Student: The target is an SHSP domain-containing protein from Steinernema glaseri.

Target sequence: MHQVVESTMDAMIDKFVPVDGGSFRLKQALNREQLERLVLKCEMSEKKVTIEMPPETYTPSSKVTDFFDFDKYYSKKEYNRGNLTAVRDGANLQLCVESVGLGSFRWQWTEMDGSE

Starting minibinder: MSEEELKQAEELLDEFEEQMKSFGGIDNPEQLRAMREAMFDIFKDQLKKYPGLSKEEKKKLKKRLTNIFAKSFARSQ

Computed backbone of the complex, before any changes:
């Protein structure tokens, strides 16, 4: 009874299909690899989707940059009061990440401001 | 037919039920239905590990699986 059930979170991530206006919430922390896989799926989808989950090693002093290497994927980043806005080169949407309490973060892809 | 295979399959469902508690929700109804169907199909494929189960035993297990998903996805709404 070993690996089949241990991959249920991975199956949810693999089967999630981003759509405009859609959201996906998880109550269990994702490890770094799972988080990266889900975030990149959403980023490359170019859909205005929202995901929420607690990061694996959250503490009250944690920053969103502790859980994801934004420098690897995003060329424009702005970090204000624990919230992050990031834009990948050539992307049509911007990523906004904010704390929503209880150790959870909301990752939201939205239309860019007209000023870009 | 095997009592041991049925026990193992029920233990698999117990573990799966516990893991489904990590699901927090999908707001889009079409995405929620698609997720439910995909997860159900994945688990049905897992039951193929137990070829000794009778058709009636598999039907009982699939009914239990349906109830697990109904509970888990109803909570997400």
């Amino acid at each position: 009874m070993h690996q089949v059930v241990e991959s249920t979170m991975d199956a949810m991530i693999d089967k999630f299909v981003p759509v405009d206006g859609g959201s996906f919430r998880l109550k269990q922390a994702l490890n770094r690899e799972q988080l990266e896989r889900l975030v990149l799926k959403c980023e490359m989808s170019e859909k205005k989707v929202t995901i929420e989950m607690p990061p694996e090693t959250y503490t009250p002093s944690s920053k969103v940059t502790d859980f994801f290497d934004f420098d690897k994927y995003y060329s424009k980043k702005e970090y204000n009061r624990g919230n992050l806005t990031a834009v990948r080169d050539g992307a049509n949407l911007q990523l906004c990440v904010e704390s929503v309490g209880l150790g959870s973060f909301r990752w939201q892809w939205t239309e860019m401001d007209g000023s870009e | 037919m095997s009592e041991e295979e049925l026990k193992q399959a029920e233990e698999l469902l117990d573990e799966f039920e516990e893991q489904m508690k990590s699901f927090g929700g999908i707001d889009n109804p079409e995405q929620l239905r698609a997720m439910r169907e995909a997860m159900f199909d994945i688990f049905k494929d897992q039951l193929k590990k137990y070829p000794g189960l009778s058709k009636e035993e598999k039907k009982k297990l699939k009914k239990r699986l349906t109830n697990i998903f109904a509970k888990s996805f109803a909570r997400s709404q």

All structures and outcomes here come from computational prediction, so real binding may differ.

What does Phe23Ile + Met35Ile + Gln46Ala do to the binder?

Tutor: It is predicted to be deleterious. In the starting design, our template for now, loop residue Phe23 rests against the target's Met12 and Phe24. In helix 2, Met35 meets the target's Met12, Lys15 and Phe16, and Gln46 its Val4. With all these side chains shortened, the binder cannot be placed reliably, and no single replacement can be blamed.

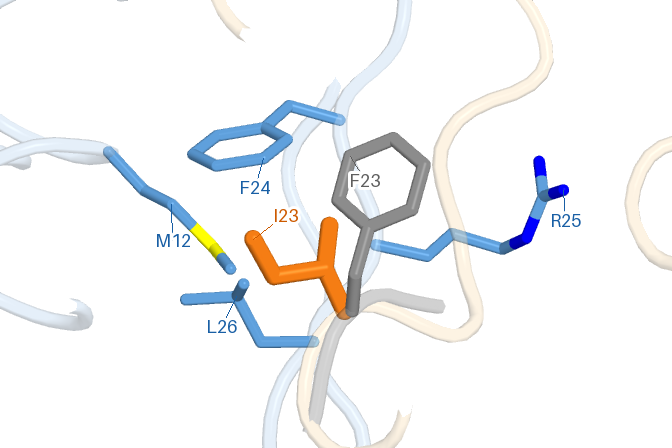
Phe23Ile, overlaid on the template's pose near target Met12 and Phe24, with the old side chain gray, the new one orange and target residues blue. Only one of the repeated predictions is pictured each time, with dashes for its possible hydrogen bonds; the discussion ignores those that don't recur across predictions.

Student: What about Glu15Ile, in helix 1?

Tutor: The prediction is deleterious. Glu15 lies against the target's Val5, which might seem a natural partner for isoleucine, yet the binder's position becomes uncertain. That contact does not explain why.

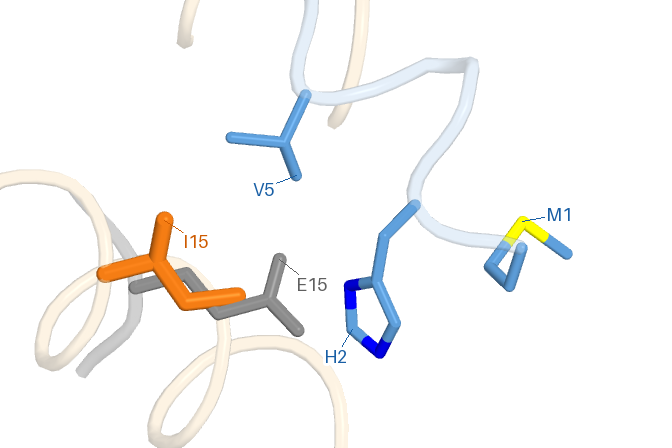
Glu15Ile with target Met1, His2 and Val5.

Student: And Gly24Glu, in the loop?

Tutor: This is predicted to be beneficial. Gly24 hydrogen-bonds to the target's Arg25 through its backbone. Glutamate keeps the backbone pairing and adds salt bridges to the target's Arg25 and Lys27, so complementary charge probably drives the gain. The pose also shifts: binder Gln19 trades its hydrogen bond to the target's Thr8 for bonds to Gln28 and the Met9 backbone. This variant becomes the template.

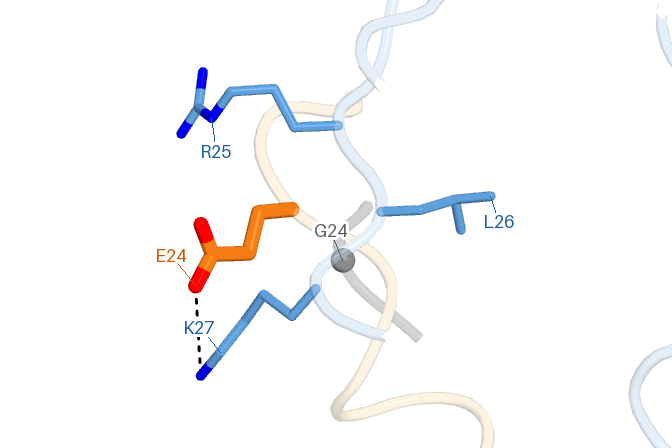
Gly24Glu with target Arg25, Leu26 and Lys27.

Student: How does Glu30Val fare?

Tutor: It is predicted to be strongly deleterious. In the template, Glu30 in helix 2 leans on the target's Val19. With valine there, no dependable arrangement of the complex emerges, a larger effect than that contact can account for.

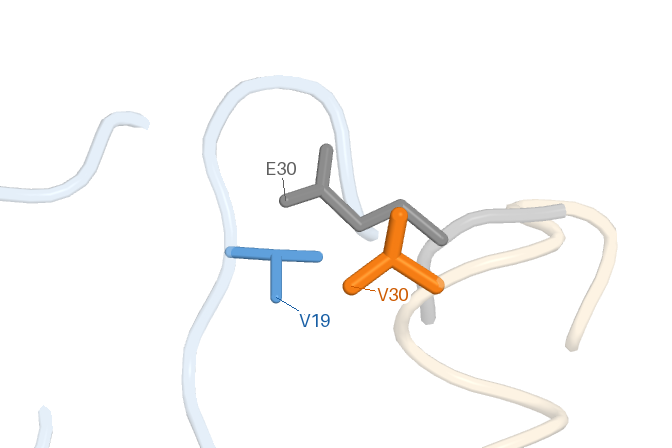
Glu30Val beside target Val19.

Student: Suppose we make Phe16Tyr + Glu30Asp + Ala34Ile.

Tutor: The expected effect is strongly deleterious. Binder Phe16 sits against the target's Thr8, Glu30 meets its Val19, and Ala34 only grazes its Val17 and Val19. The variant has no clear docking position. An added hydroxyl, a shorter acid or extra bulk could each be responsible.

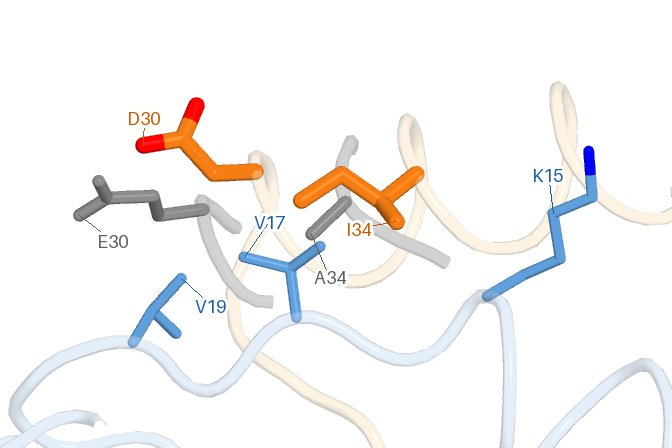
Ala34Ile and Glu30Asp with target Lys15, Val17 and Val19.

Student: What happens with Met35Tyr alone?

Tutor: That is predicted to be highly deleterious. Met35 nestles against the target's Met12 and Phe16, whereas tyrosine leaves the pose unresolved. I infer that this hydrophobic spot has little room for a large, rigid ring.

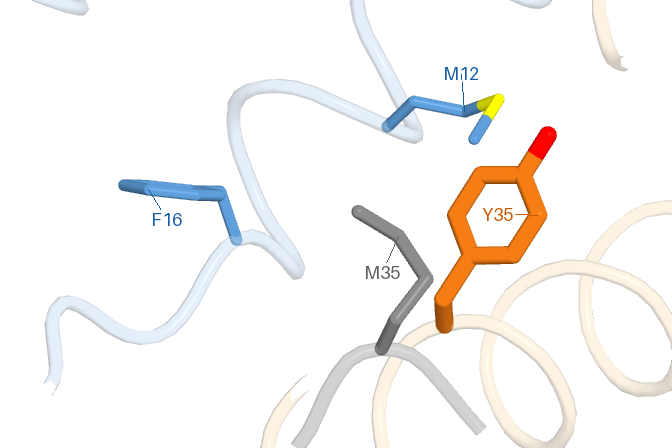
Met35Tyr with target Met12 and Phe16.

Student: And Phe23Val + Glu30Arg + Gln46Lys?

Tutor: The combination comes out as strongly deleterious, with no trustworthy placement. In the template, Phe23 covers the target's Met9, Met12, Phe24 and Leu26, Glu30 touches its Val19, and Gln46 just brushes its Glu6. Every variant so far that replaces Glu30 does badly, but here the charge reversal cannot be separated from the other changes.

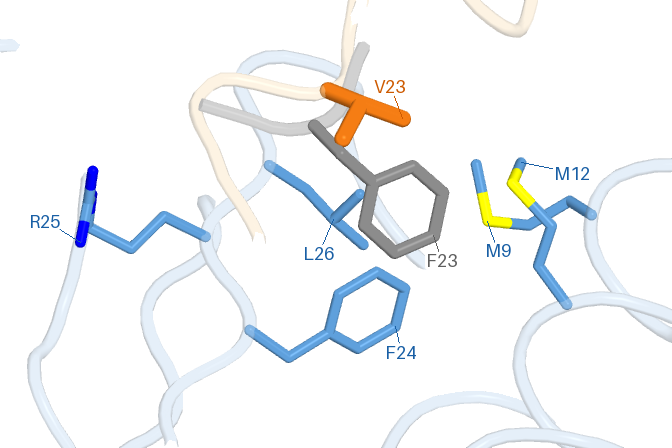
Phe23Val with target Met9, Met12, Phe24, Arg25 and Leu26.

Student: What does Met39Phe do?

Tutor: It is predicted to be beneficial. Both side chains reach from helix 2 to the target's Met12, and a flat aromatic face may fit that methionine more snugly. Binder Ala38 now touches it too, and Gln31 gains a hydrogen bond to the backbone of the target's Val19. Phe39 joins the template.

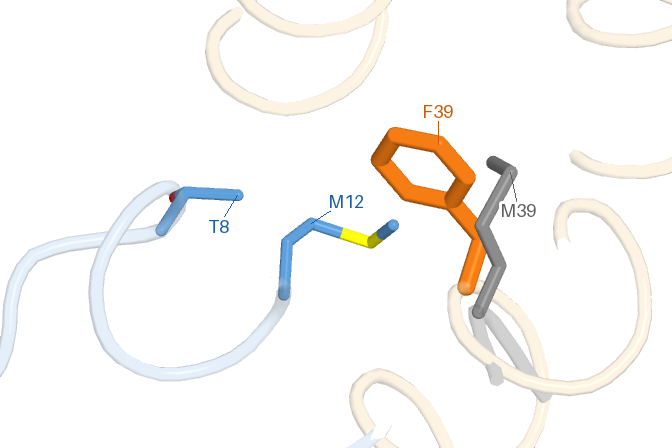
Met39Phe with target Thr8 and Met12.

Student: How about Asp27Ser + Gln31Met + Ala34Ser?

Tutor: The predicted effect is beneficial. Asp27 hardly reaches the target's Ser23, while Ser27 fits against Gly22 and Ser23 and hydrogen-bonds to the Gly21 and Ser23 backbones. Met31 gives up glutamine's bonds to the target's Val17 and Val19 backbones, but lies across its Phe16, Gly22 and Phe24. Ser34, unlike alanine, supplies a bond to that Val17 backbone.

Serines seem to suit the exposed backbone and methionine the aromatic patch, though their individual contributions are unknown. All three are carried forward.

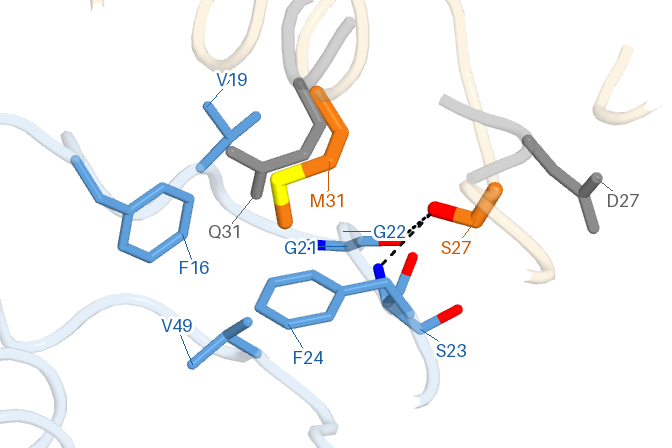
Gln31Met and Asp27Ser with target Phe16, Val19, Gly21, Gly22, Ser23 and Phe24.

Student: What about Gln19Leu?

Tutor: It is predicted to be neutral. Leucine keeps this helix 1 position against the target's Thr8 and Met9, but loses the hydrogen bonds to Gln28 and the Met9 backbone. New packing elsewhere, such as binder Met35 against the target's Met12, may compensate. The template retains Gln19.

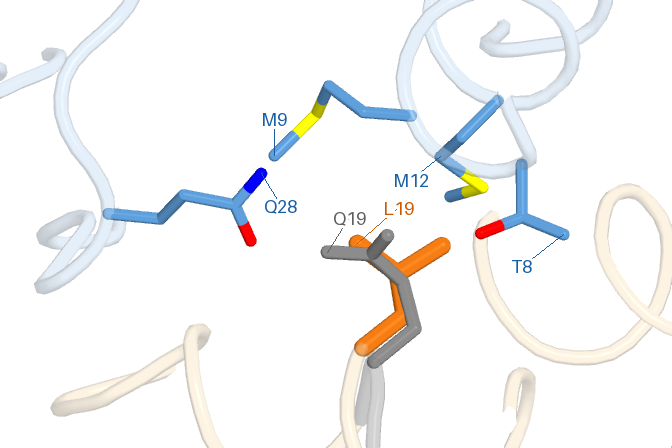
Gln19Leu with target Thr8, Met9, Met12 and Gln28.

Student: And Met35Phe + Phe39Val + Ile42Phe, all in helix 2?

Tutor: Together they are predicted to be strongly deleterious. Position 35 leaves the target's Phe16 and Phe24 for its Met12. Val39 touches the target's Thr8 and Met12, but without a ring. Ile42 rests on the target's Ala11, Met12 and Lys15, whereas Phe42 reaches along the stretch from Val5 to Thr8, keeping only Ala11 of the old partners. Redistributing the bulk appears to spoil the fit despite the new contacts.

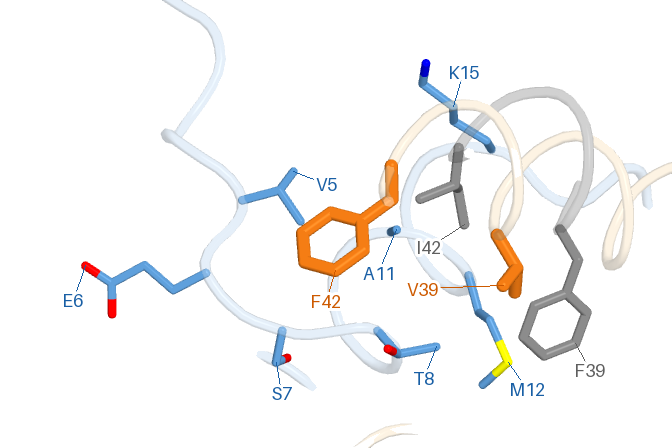
Ile42Phe and Phe39Val with target Val5 through Thr8, Ala11, Met12 and Lys15.

Student: What comes of Glu24Asn + Met35Arg + Asp41Glu?

Tutor: A strongly deleterious prediction, with the binding mode left uncertain. Asparagine cannot form Glu24's salt bridges to the target's Arg25 and Lys27. Arginine brings a charge where Met35 meets the target's Phe16 and Phe24, and glutamate lengthens a side chain already touching its Lys15. The first two are chemically plausible causes, but neither is isolated.

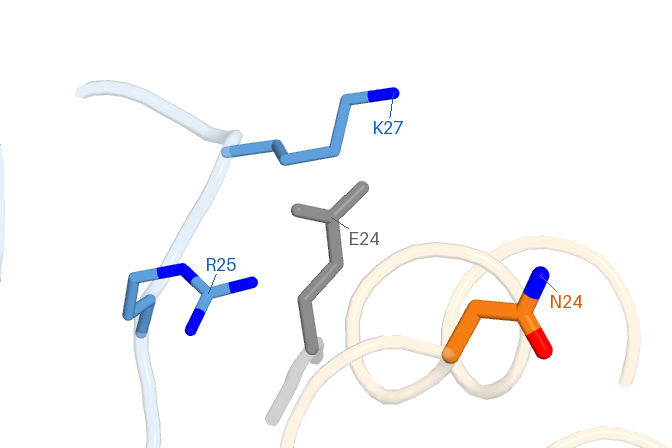
Glu24Asn, overlaid on the template's pose, with target Arg25 and Lys27.

Student: And Gly25Gln + Ala38Leu + Phe39Tyr?

Tutor: This is expected to be highly deleterious too. Binder Gly25 skims the target's strand from Ser23 to Arg25, Ala38 sits against its Met12 and Lys15, and Phe39 against Met12. Each replacement adds bulk, so crowding may be why no convincing complex is predicted.

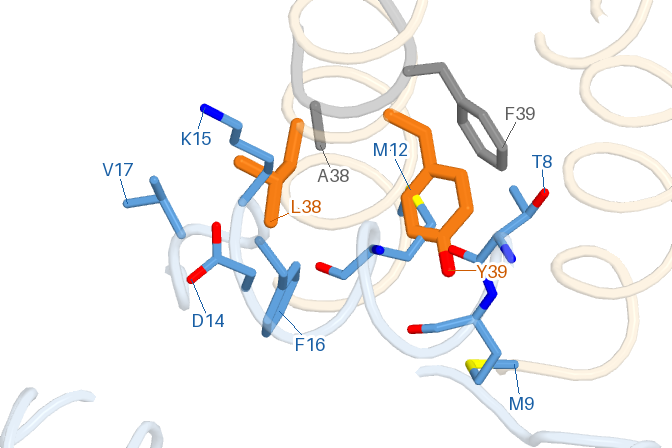
Ala38Leu and Phe39Tyr, overlaid on the template's pose, with target residues including Met12, Lys15 and Phe16.

Student: What does Ser27Phe do?

Tutor: It is predicted to be strongly deleterious. Phenylalanine still touches the target's Ser23, but the hydrogen bonds to the Gly21 and Ser23 backbones disappear, along with the Gly22 contact. This suggests that a small polar residue suits the target's turn, fitting closely enough for the backbones to pair.

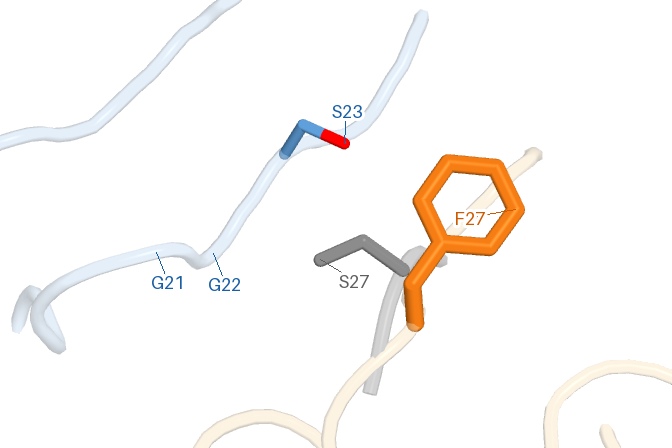
Ser27Phe with target Gly21, Gly22 and Ser23.

Student: How does Ile42Gln compare with the template?

Tutor: It comes out as deleterious. Glutamine stays beside the target's Ala11 and Lys15 but loses Met12, and binder Met35 slips away from the target's Phe24. A polar amide is probably a poor cover for this hydrophobic part of the target's helix.

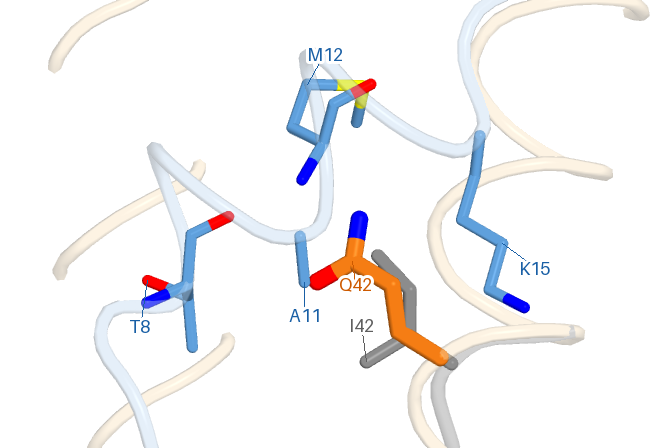
Ile42Gln with target Thr8, Ala11, Met12 and Lys15.

Student: What about Phe23Ile + Met35Ile + Ser76Tyr?

Tutor: This variant is predicted to be beneficial and becomes the template. Of Phe23's target partners, Met9, Met12, Phe24 and Leu26, Ile23 keeps only Phe24. Ile35 merely grazes the target's Met12 and Phe24, where methionine lay against Phe16 and Phe24. Position 76, in helix 3, makes no lasting target contact before or after. Binder Met31 does gain the target's Val19 and Ser23, but the contacts do not really explain the improvement.

Both isoleucines also appear in the first, deleterious variant. The template and the third replacement differ there, so their effect may depend on context.

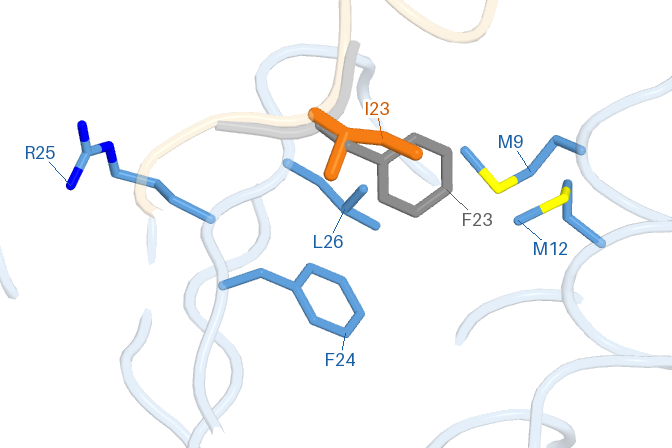
Phe23Ile with target Met9, Met12, Phe24, Arg25 and Leu26.

Student: And Ile42Val?

Tutor: The prediction is neutral. Valine keeps isoleucine's contacts with the target's Ala11, Met12 and Lys15, and binder Ile35 settles against the target's Phe24. A slightly smaller aliphatic side chain seems sufficient here. Ile42 stays in the template.

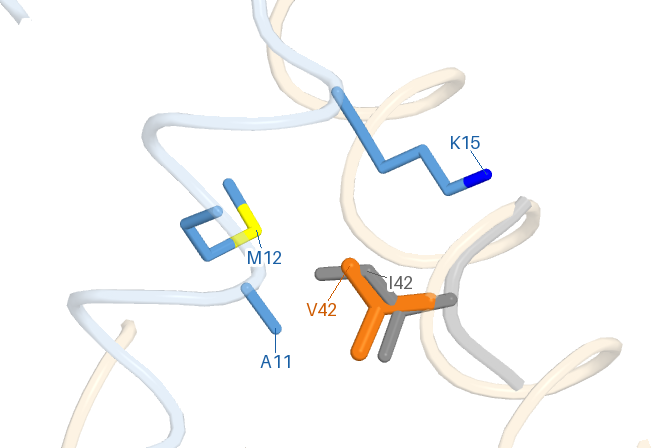
Ile42Val with target Ala11, Met12 and Lys15.

Student: What happens with Glu15Ala + Ser22Trp + Asp45Arg?

Tutor: It is predicted to be deleterious. Position 15 only brushes the target's Thr8 either way. Trp22 keeps serine's backbone bond to the target's Lys27 and adds contact with Lys27 and Gln28. Arg45, however, replaces a salt bridge to the target's Lys15 with a nearby like charge, and binder Asp41 loses touch with that lysine. Repulsion is a likely cause, although no variant tests it alone.

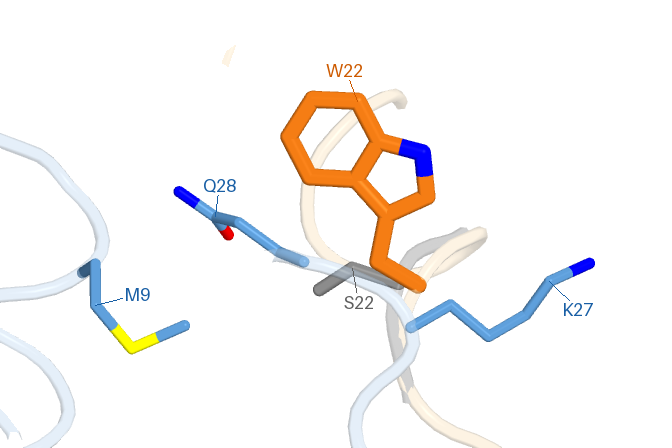
Ser22Trp with target Met9, Lys27 and Gln28.

Student: Which design is best overall?

Tutor: The last template, predicted to be far better than the start and to have a confidently placed interface. It carries Phe23Ile + Gly24Glu + Asp27Ser + Gln31Met + Ala34Ser + Met35Ile + Met39Phe + Ser76Tyr.

Final sequence: MSEEELKQAEELLDEFEEQMKSIEGISNPEMLRSIREAFFDIFKDQLKKYPGLSKEEKKKLKKRLTNIFAKSFARYQ

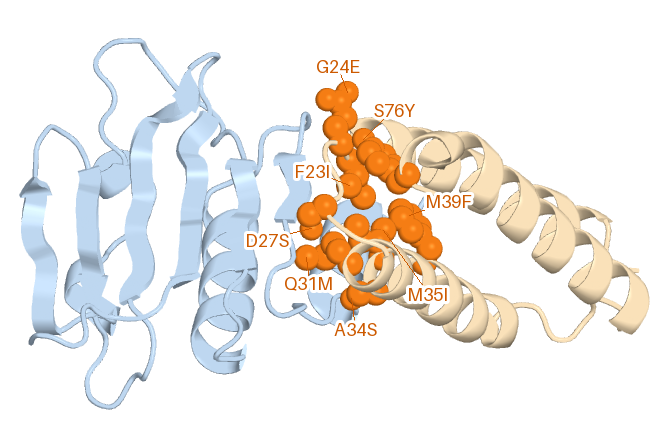
The whole final complex, with the target pale blue, the binder pale orange and side chains that differ from the start as orange spheres.

Student: So what does this target want from a binder?

Tutor: The predictions favor a loop that pairs with the target's backbone: binder positions 22, 24 and 27 bond to its Lys27, Arg25 and Ser23, respectively. Position 24 does well with glutamate facing the target's Arg25 and Lys27, and position 27 with a small polar serine.

They also favor well-sized hydrophobic side chains: Phe39 and an isoleucine or valine at 42 over the target's Met12, and Ile23 and Met31 around its Phe24. At the edges, the best design has Ser34 bonded to the target's Val17 backbone, and Asp41 and Asp45 beside its Lys15. In helix 1, Phe16 meets the target's Thr8, and position 19 accepts glutamine or leucine.

Single replacements argue against a bulky ring at 27 or 35, glutamine at 42, isoleucine at 15 and valine at 30. Combined variants suggest, less firmly, keeping Glu30, leaving positions 25 and 38 small, and avoiding positive charge near the target's Lys15.